Student: The target is a bacterial SprT-like family protein: MSREDAAARRLYAWEDRVVAPRDTSLVPFAQLQALVDHVWAAEGLRFPPRVRPLPRQARRTVARATRLAIEAPPELPSWVLLHELAHAMTSTAEGESAGHGPAFVGLYLGLLVRHARMPEAELVASLRTAGIDIDLAARPAFLG

The starting nanobody, numbered sequentially along its chain, is: EVQLVESGGGLVQAGGSLRLSCVASGITLSDAILAWYRQPPGNERDWVATIAGGKTYYADSVKGRFTVSRDNAKNTLYLQMNSLEPEDTATYYCWDVLRQIWGQGTLVTVSS

All structures and binding effects here are inferred by computation rather than observed.

The first design is D31F+L98S. Binder Asp31 in CDR1 grazes target His38, and Leu98 in CDR3 rests against target Leu35. Is predicted binding tighter, looser or the same?

Tutor: Much looser, with no reliable placement on the target. Serine may give up a useful hydrophobic contact, but the two edits cannot be separated.

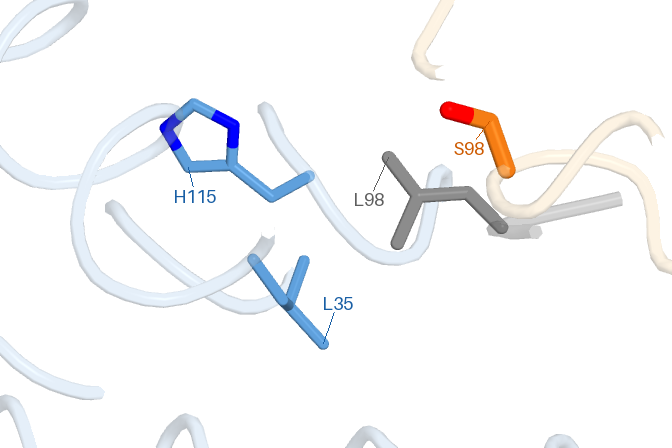
L98S near target Leu35 and His115, overlaid on the earlier pose, with the old side chain gray, the new one orange and target residues blue. Dashes in these pictures mark polar contacts in a single prediction; only those that persist from model to model count as bonds in the text.

Student: Back on the starting design, Val97 in CDR3 lies against target Gln31. Is V97I a predicted improvement or regression?

Tutor: A large regression. The model finds no dependable binding mode, and the contacts don't explain why one added carbon matters so much here.

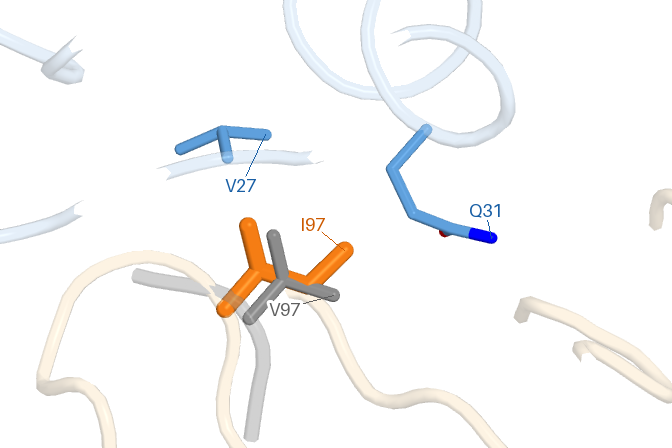
V97I beside target Val27 and Gln31.

Student: In CDR2, Ala52 brushes target Ala34 and Gly53 brushes target His38. What is the predicted effect of A52S+G53A?

Tutor: Positive, so this becomes the current lead. Ser52 hydrogen-bonds to His38, while Ala53 makes no lasting contact. A small hydroxyl plausibly suits that imidazole ring, though Ala53 could also help by stiffening the loop.

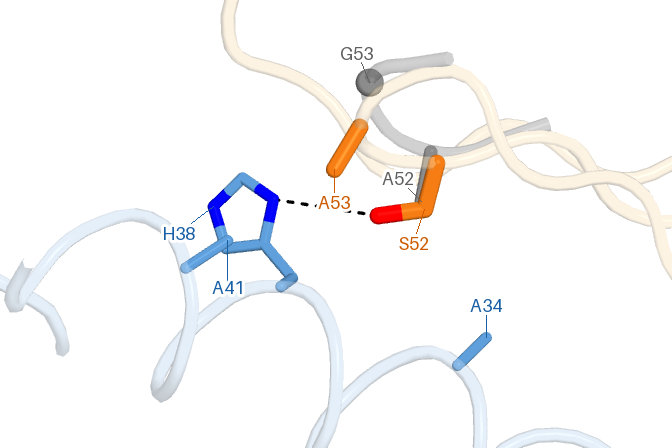
A52S+G53A near target Ala34, His38 and Ala41.

Student: Binder Ile33 in CDR1 nestles against target Ala34, Leu35 and His38, and Thr50 in CDR2 hydrogen-bonds to target Gln31. Does I33Y+T50K improve the fit?

Tutor: No, predicted binding worsens sharply, and no clear pose emerges. Both replacements are larger and may crowd the target helix.

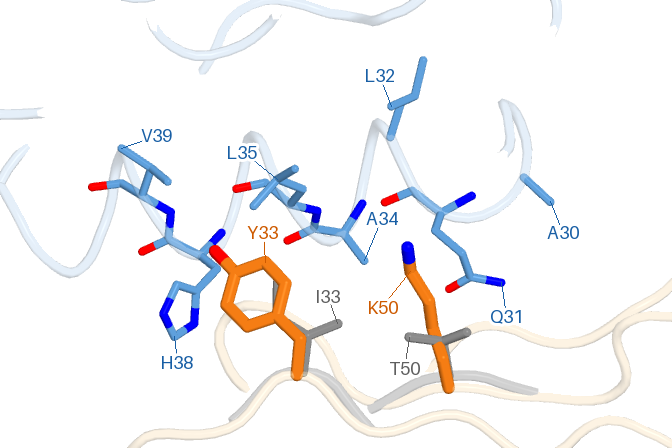
I33Y+T50K near target Gln31, Ala34, Leu35 and His38, overlaid on the earlier pose.

Student: And I33L alone, at that same patch: tighter, looser or the same?

Tutor: Tighter in the predictions, making it the current lead. Leu33 keeps the same partners, and framework Trp47 gains contact with target Gln31, although binder Lys55 now approaches the like-charged target Arg50. Leucine branches farther from the backbone, which probably fits this helical surface better.

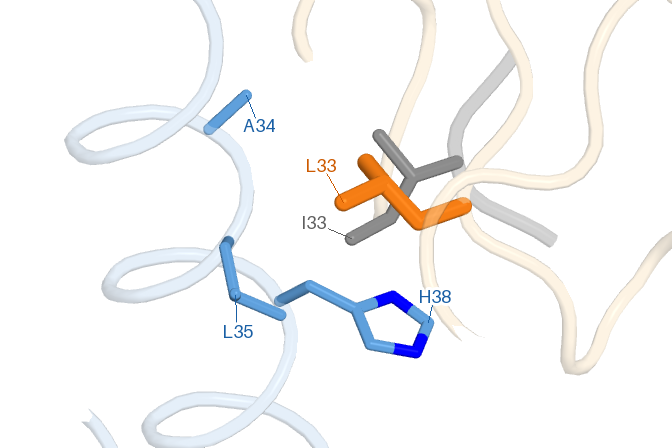
I33L against target Ala34, Leu35 and His38.

Student: Binder Leu33 now covers that patch, while Val97 only skims target Val27 and Gln31. Is L33M+V97L an improvement or a regression?

Tutor: A large predicted regression, with the docking left uncertain. Both side chains stay hydrophobic, so shape seems to matter, though either edit could be responsible.

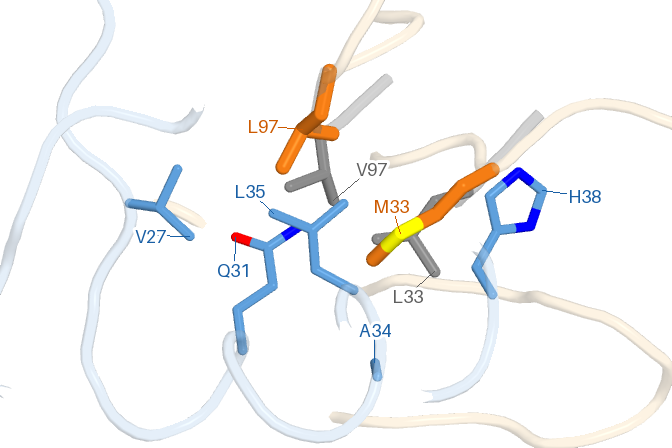
L33M+V97L near target Val27, Gln31, Ala34, Leu35 and His38.

Student: In the current lead, Ser52 sits against target His38. Gln100 in CDR3 touches target Ser25 and hydrogen-bonds to the backbone of Leu26. What does S52L+Q100W do?

Tutor: Its predicted effect is strongly negative, and the nanobody has no settled position. Replacing a small hydroxyl and a flexible amide with bulky groups may spoil either site.

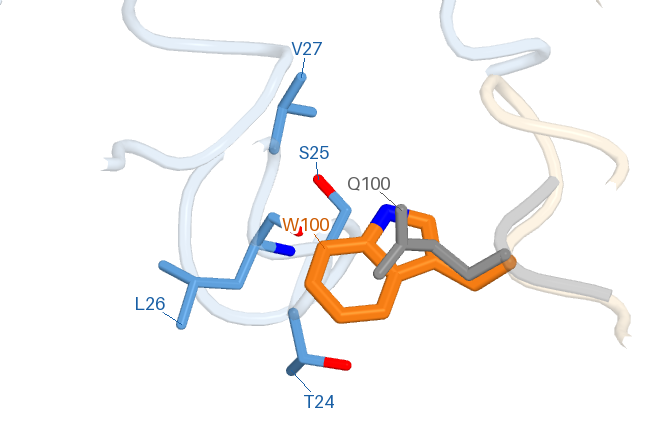
Q100W near target Ser25, Leu26 and Val27, overlaid on the earlier pose.

Student: Binder Arg99 in CDR3 leans on target Arg117, positive charge beside positive charge. Does R99Y improve complementarity?

Tutor: No, modelled binding is far worse. Tyr99 still touches Arg117, and both that charge pairing and the one between binder Lys55 and target Arg50 disappear. The contacts don't explain the loss, but relieving apparent repulsion is no guarantee of a gain.

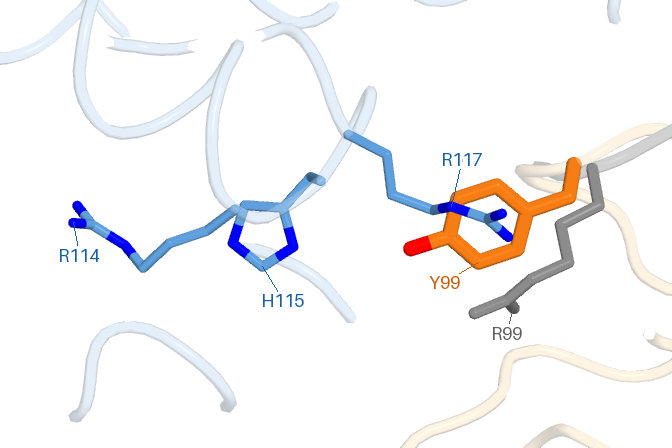
R99Y near target Arg114, His115 and Arg117.

Student: Binder Ser52 meets target His38, and Tyr57 in CDR2 lies along target Ala34 and Asp37, hydrogen-bonding to the latter. What is the verdict on S52A+Y57G?

Tutor: Much looser, as predicted, without a trustworthy pose. An earlier design docks with Ala52, so I suspect the missing tyrosine ring and hydroxyl, though neither edit is isolated.

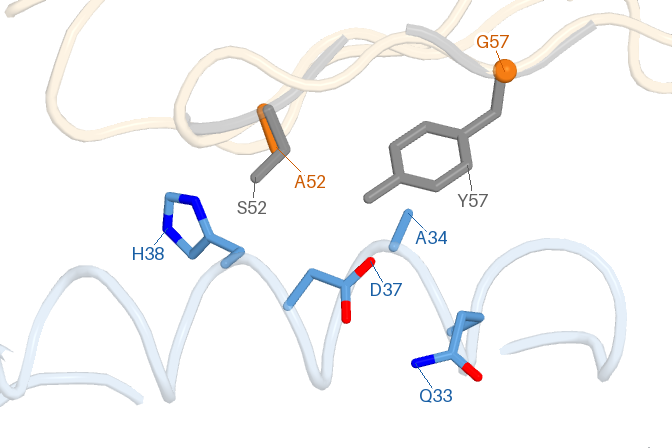
S52A+Y57G near target Ala34, Asp37 and His38, overlaid on the earlier pose.

Student: Binder Ala32 in CDR1 just reaches target His38, and Leu98 contacts target Leu35. Is A32R+L98Q an improvement or a regression?

Tutor: A large computed regression. Arg32 still only grazes His38, Gln98 stays against Leu35, and binder Lys55 leaves target Arg50. A polar amide probably suits Leu35 poorly, and the added charge finds no partner, so either could contribute.

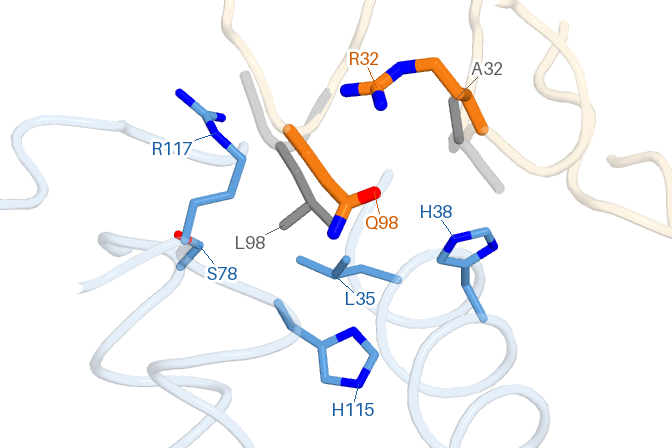
A32R+L98Q near target Leu35, His38, His115 and Arg117.

Student: Returning to binder Ser52 at target His38, and Tyr57 at Ala34 and Asp37, what is the effect of S52L+Y57S?

Tutor: Strongly negative in the model, which cannot place the nanobody with confidence. Serine retains a hydroxyl at 57 but probably lacks the reach for Asp37. Leu52 may also crowd His38.

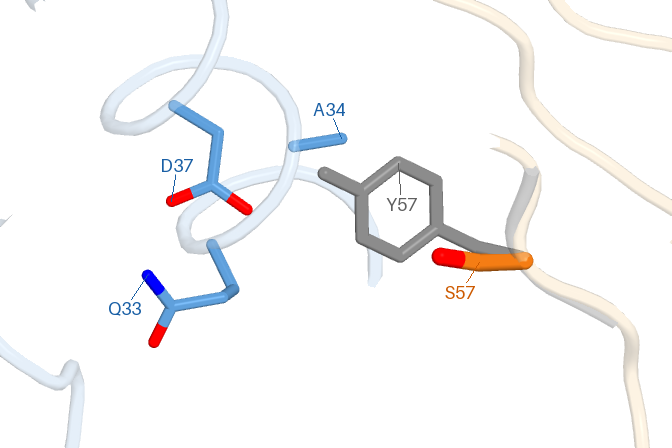
Y57S near target Gln33, Ala34 and Asp37, overlaid on the earlier pose.

Student: Binder Arg99 still adjoins target Arg117. Does R99G improve the match?

Tutor: No, expected binding falls steeply. Gly99 hardly reaches Arg117, which now forms a salt bridge with binder Asp96. Binder Leu98 picks up target His115, and Gln100 picks up Asp23. However, binder Trp95 loses target Pro28, and Lys55 loses its salt bridge to Asp37 while also leaving Arg50. Since tyrosine fares badly too, arginine may help hold the whole arrangement in place.

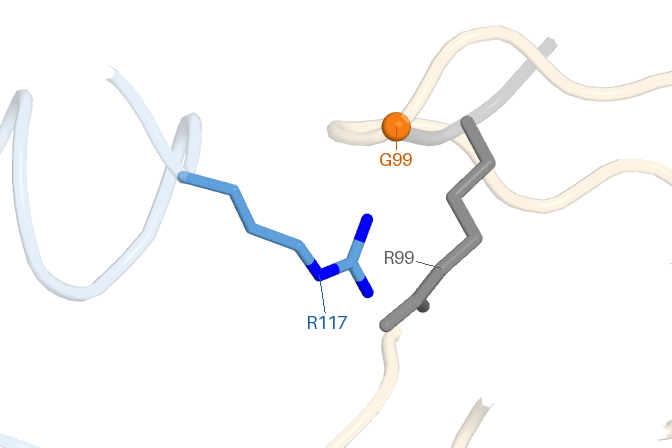
R99G beside target Arg117.

Student: Binder Tyr57 engages target Ala34 and Asp37, and Leu98 meets Leu35. Is Y57A+L98F tighter, looser or the same?

Tutor: Predicted to be much looser, with no convincing complex. Alanine cannot supply tyrosine's hydrogen bond, and phenylalanine may be too bulky beside Leu35. Their shares of the loss are unknown.

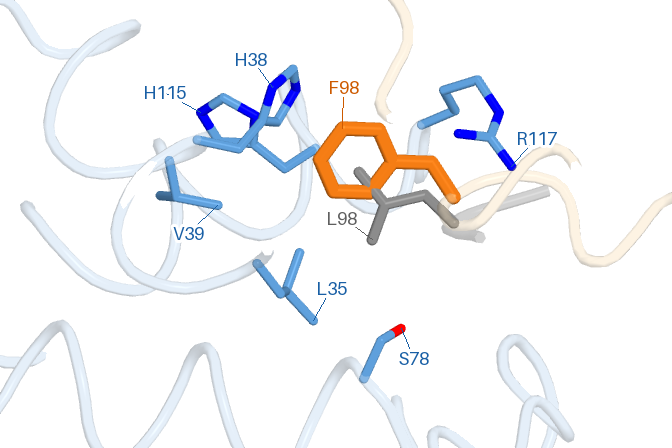
L98F near target Leu35, His38 and His115, overlaid on the earlier pose.

Student: Binder Gln100 touches target Ser25 and bonds to the Leu26 backbone. Is Q100I an improvement or a regression?

Tutor: A large predicted regression, leaving the pose unresolved. Isoleucine's side chain cannot hydrogen-bond, which suggests that this target loop favors a polar partner.

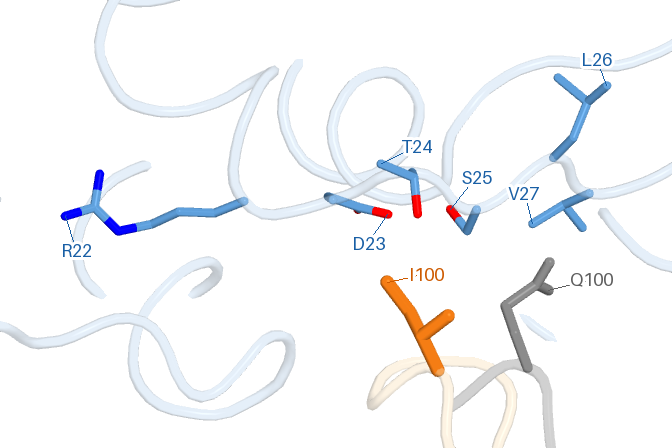
Q100I near target Ser25, Leu26 and Val27.

Student: Binder Ala35, at the end of CDR1, makes only glancing contact with target Gln31. What is the effect of A35N?

Tutor: Strongly negative, by prediction. Asn35 hydrogen-bonds to Gln31, and binder Val97 gains target Leu35. But binder Thr50 loses its own bond to Gln31, and Lys55 parts from both target Asp37 and Arg50. The new amide appears to displace an existing partner.

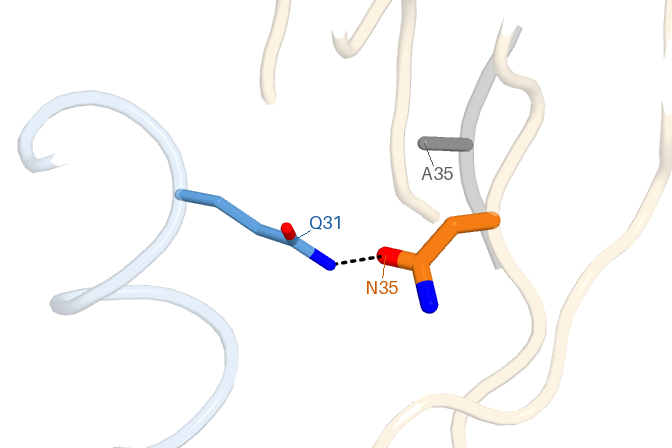
A35N beside target Gln31.

Student: Binder Asp31 now hydrogen-bonds through its backbone to target His38, and Val97 lightly touches target Val27 and Gln31. Does D31L+V97I improve complementarity?

Tutor: Yes, predicted binding improves, and this becomes the current lead. Leu31 keeps the backbone bond, Ile97 sits more fully against Val27 and Gln31, and binder Lys55 moves away from target Arg50. The extra carbon may fill a gap. Yet V97I alone does badly on the starting design, so any benefit seems to depend on D31L or the earlier retained edits.

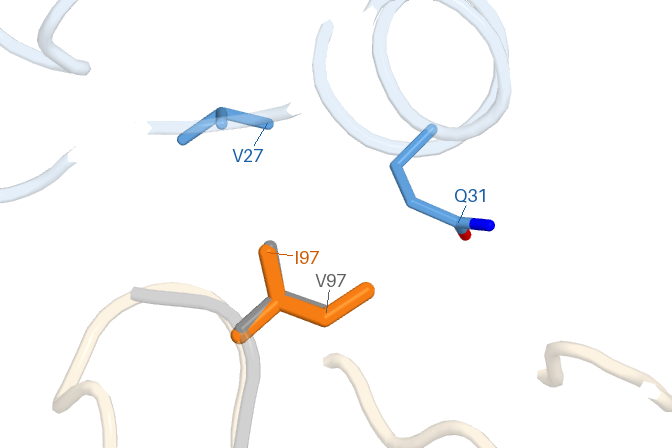
V97I against target Val27 and Gln31.

Student: Binder Tyr57 touches target Ala34 and bonds to Asp37, while Ile97 rests on Val27 and Gln31. What is the verdict on Y57I+I97V?

Tutor: Much looser in the predictions, with no well-defined docking. Ile57 cannot bond to Asp37, and Val97 probably gives back the fuller contact. Every design that replaces Tyr57 fares badly, though each carries a second edit.

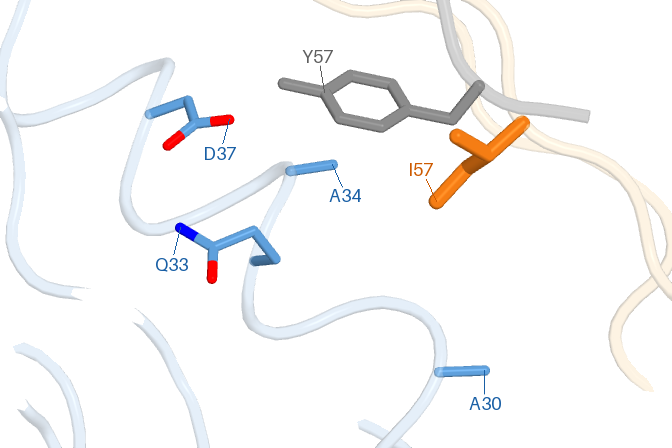
Y57I near target Ala30, Gln33, Ala34 and Asp37.

Student: Which design is best overall?

Tutor: The one carrying D31L+I33L+A52S+G53A+V97I. It is predicted to bind far better than the start, with a confidently modelled interface.

Its sequence is: EVQLVESGGGLVQAGGSLRLSCVASGITLSLALLAWYRQPPGNERDWVATISAGKTYYADSVKGRFTVSRDNAKNTLYLQMNSLEPEDTATYYCWDILRQIWGQGTLVTVSS

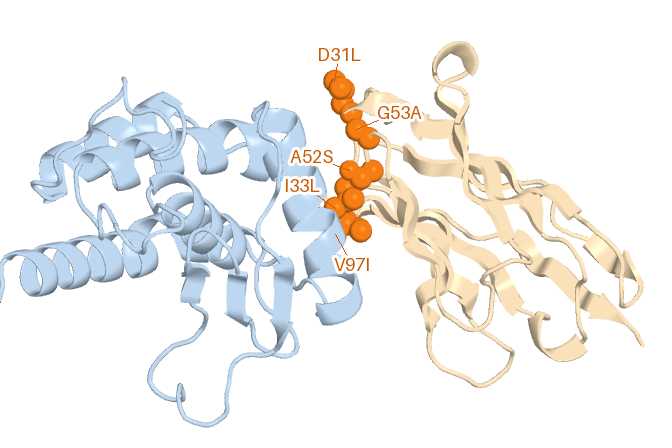
The whole final complex, with the target pale blue, the binder pale orange and side chains that differ from the start as orange spheres.

Student: What does this target want from a binder?

Tutor: The predictions favor a close fit along the target helix from Gln31 to His38. Binder Leu33 covers target Ala34, Leu35 and His38, with Leu98 also on Leu35. Target His38 takes hydrogen bonds from the small Ser52 and the backbone of binder residue 31. Target Asp37 pairs with positive Lys55 and the hydroxyl of Tyr57. Target Gln31 bonds to binder Tyr37 and Thr50, with Trp47 alongside.

On the neighboring target loop, they favor aromatic Trp95 at Pro28, polar Gln100 at the Leu26 backbone and, in the final combination, Ile97 at Val27. They also favor keeping binder Arg99 beside target Arg117 despite the like charges.

The clearest things to avoid are tyrosine or glycine at binder position 99, a hydrophobic replacement at 100, and an amide at 35 that competes for target Gln31. Paired edits also caution against losing Tyr57, changing Leu98, or adding bulk at 33, 50 and 52.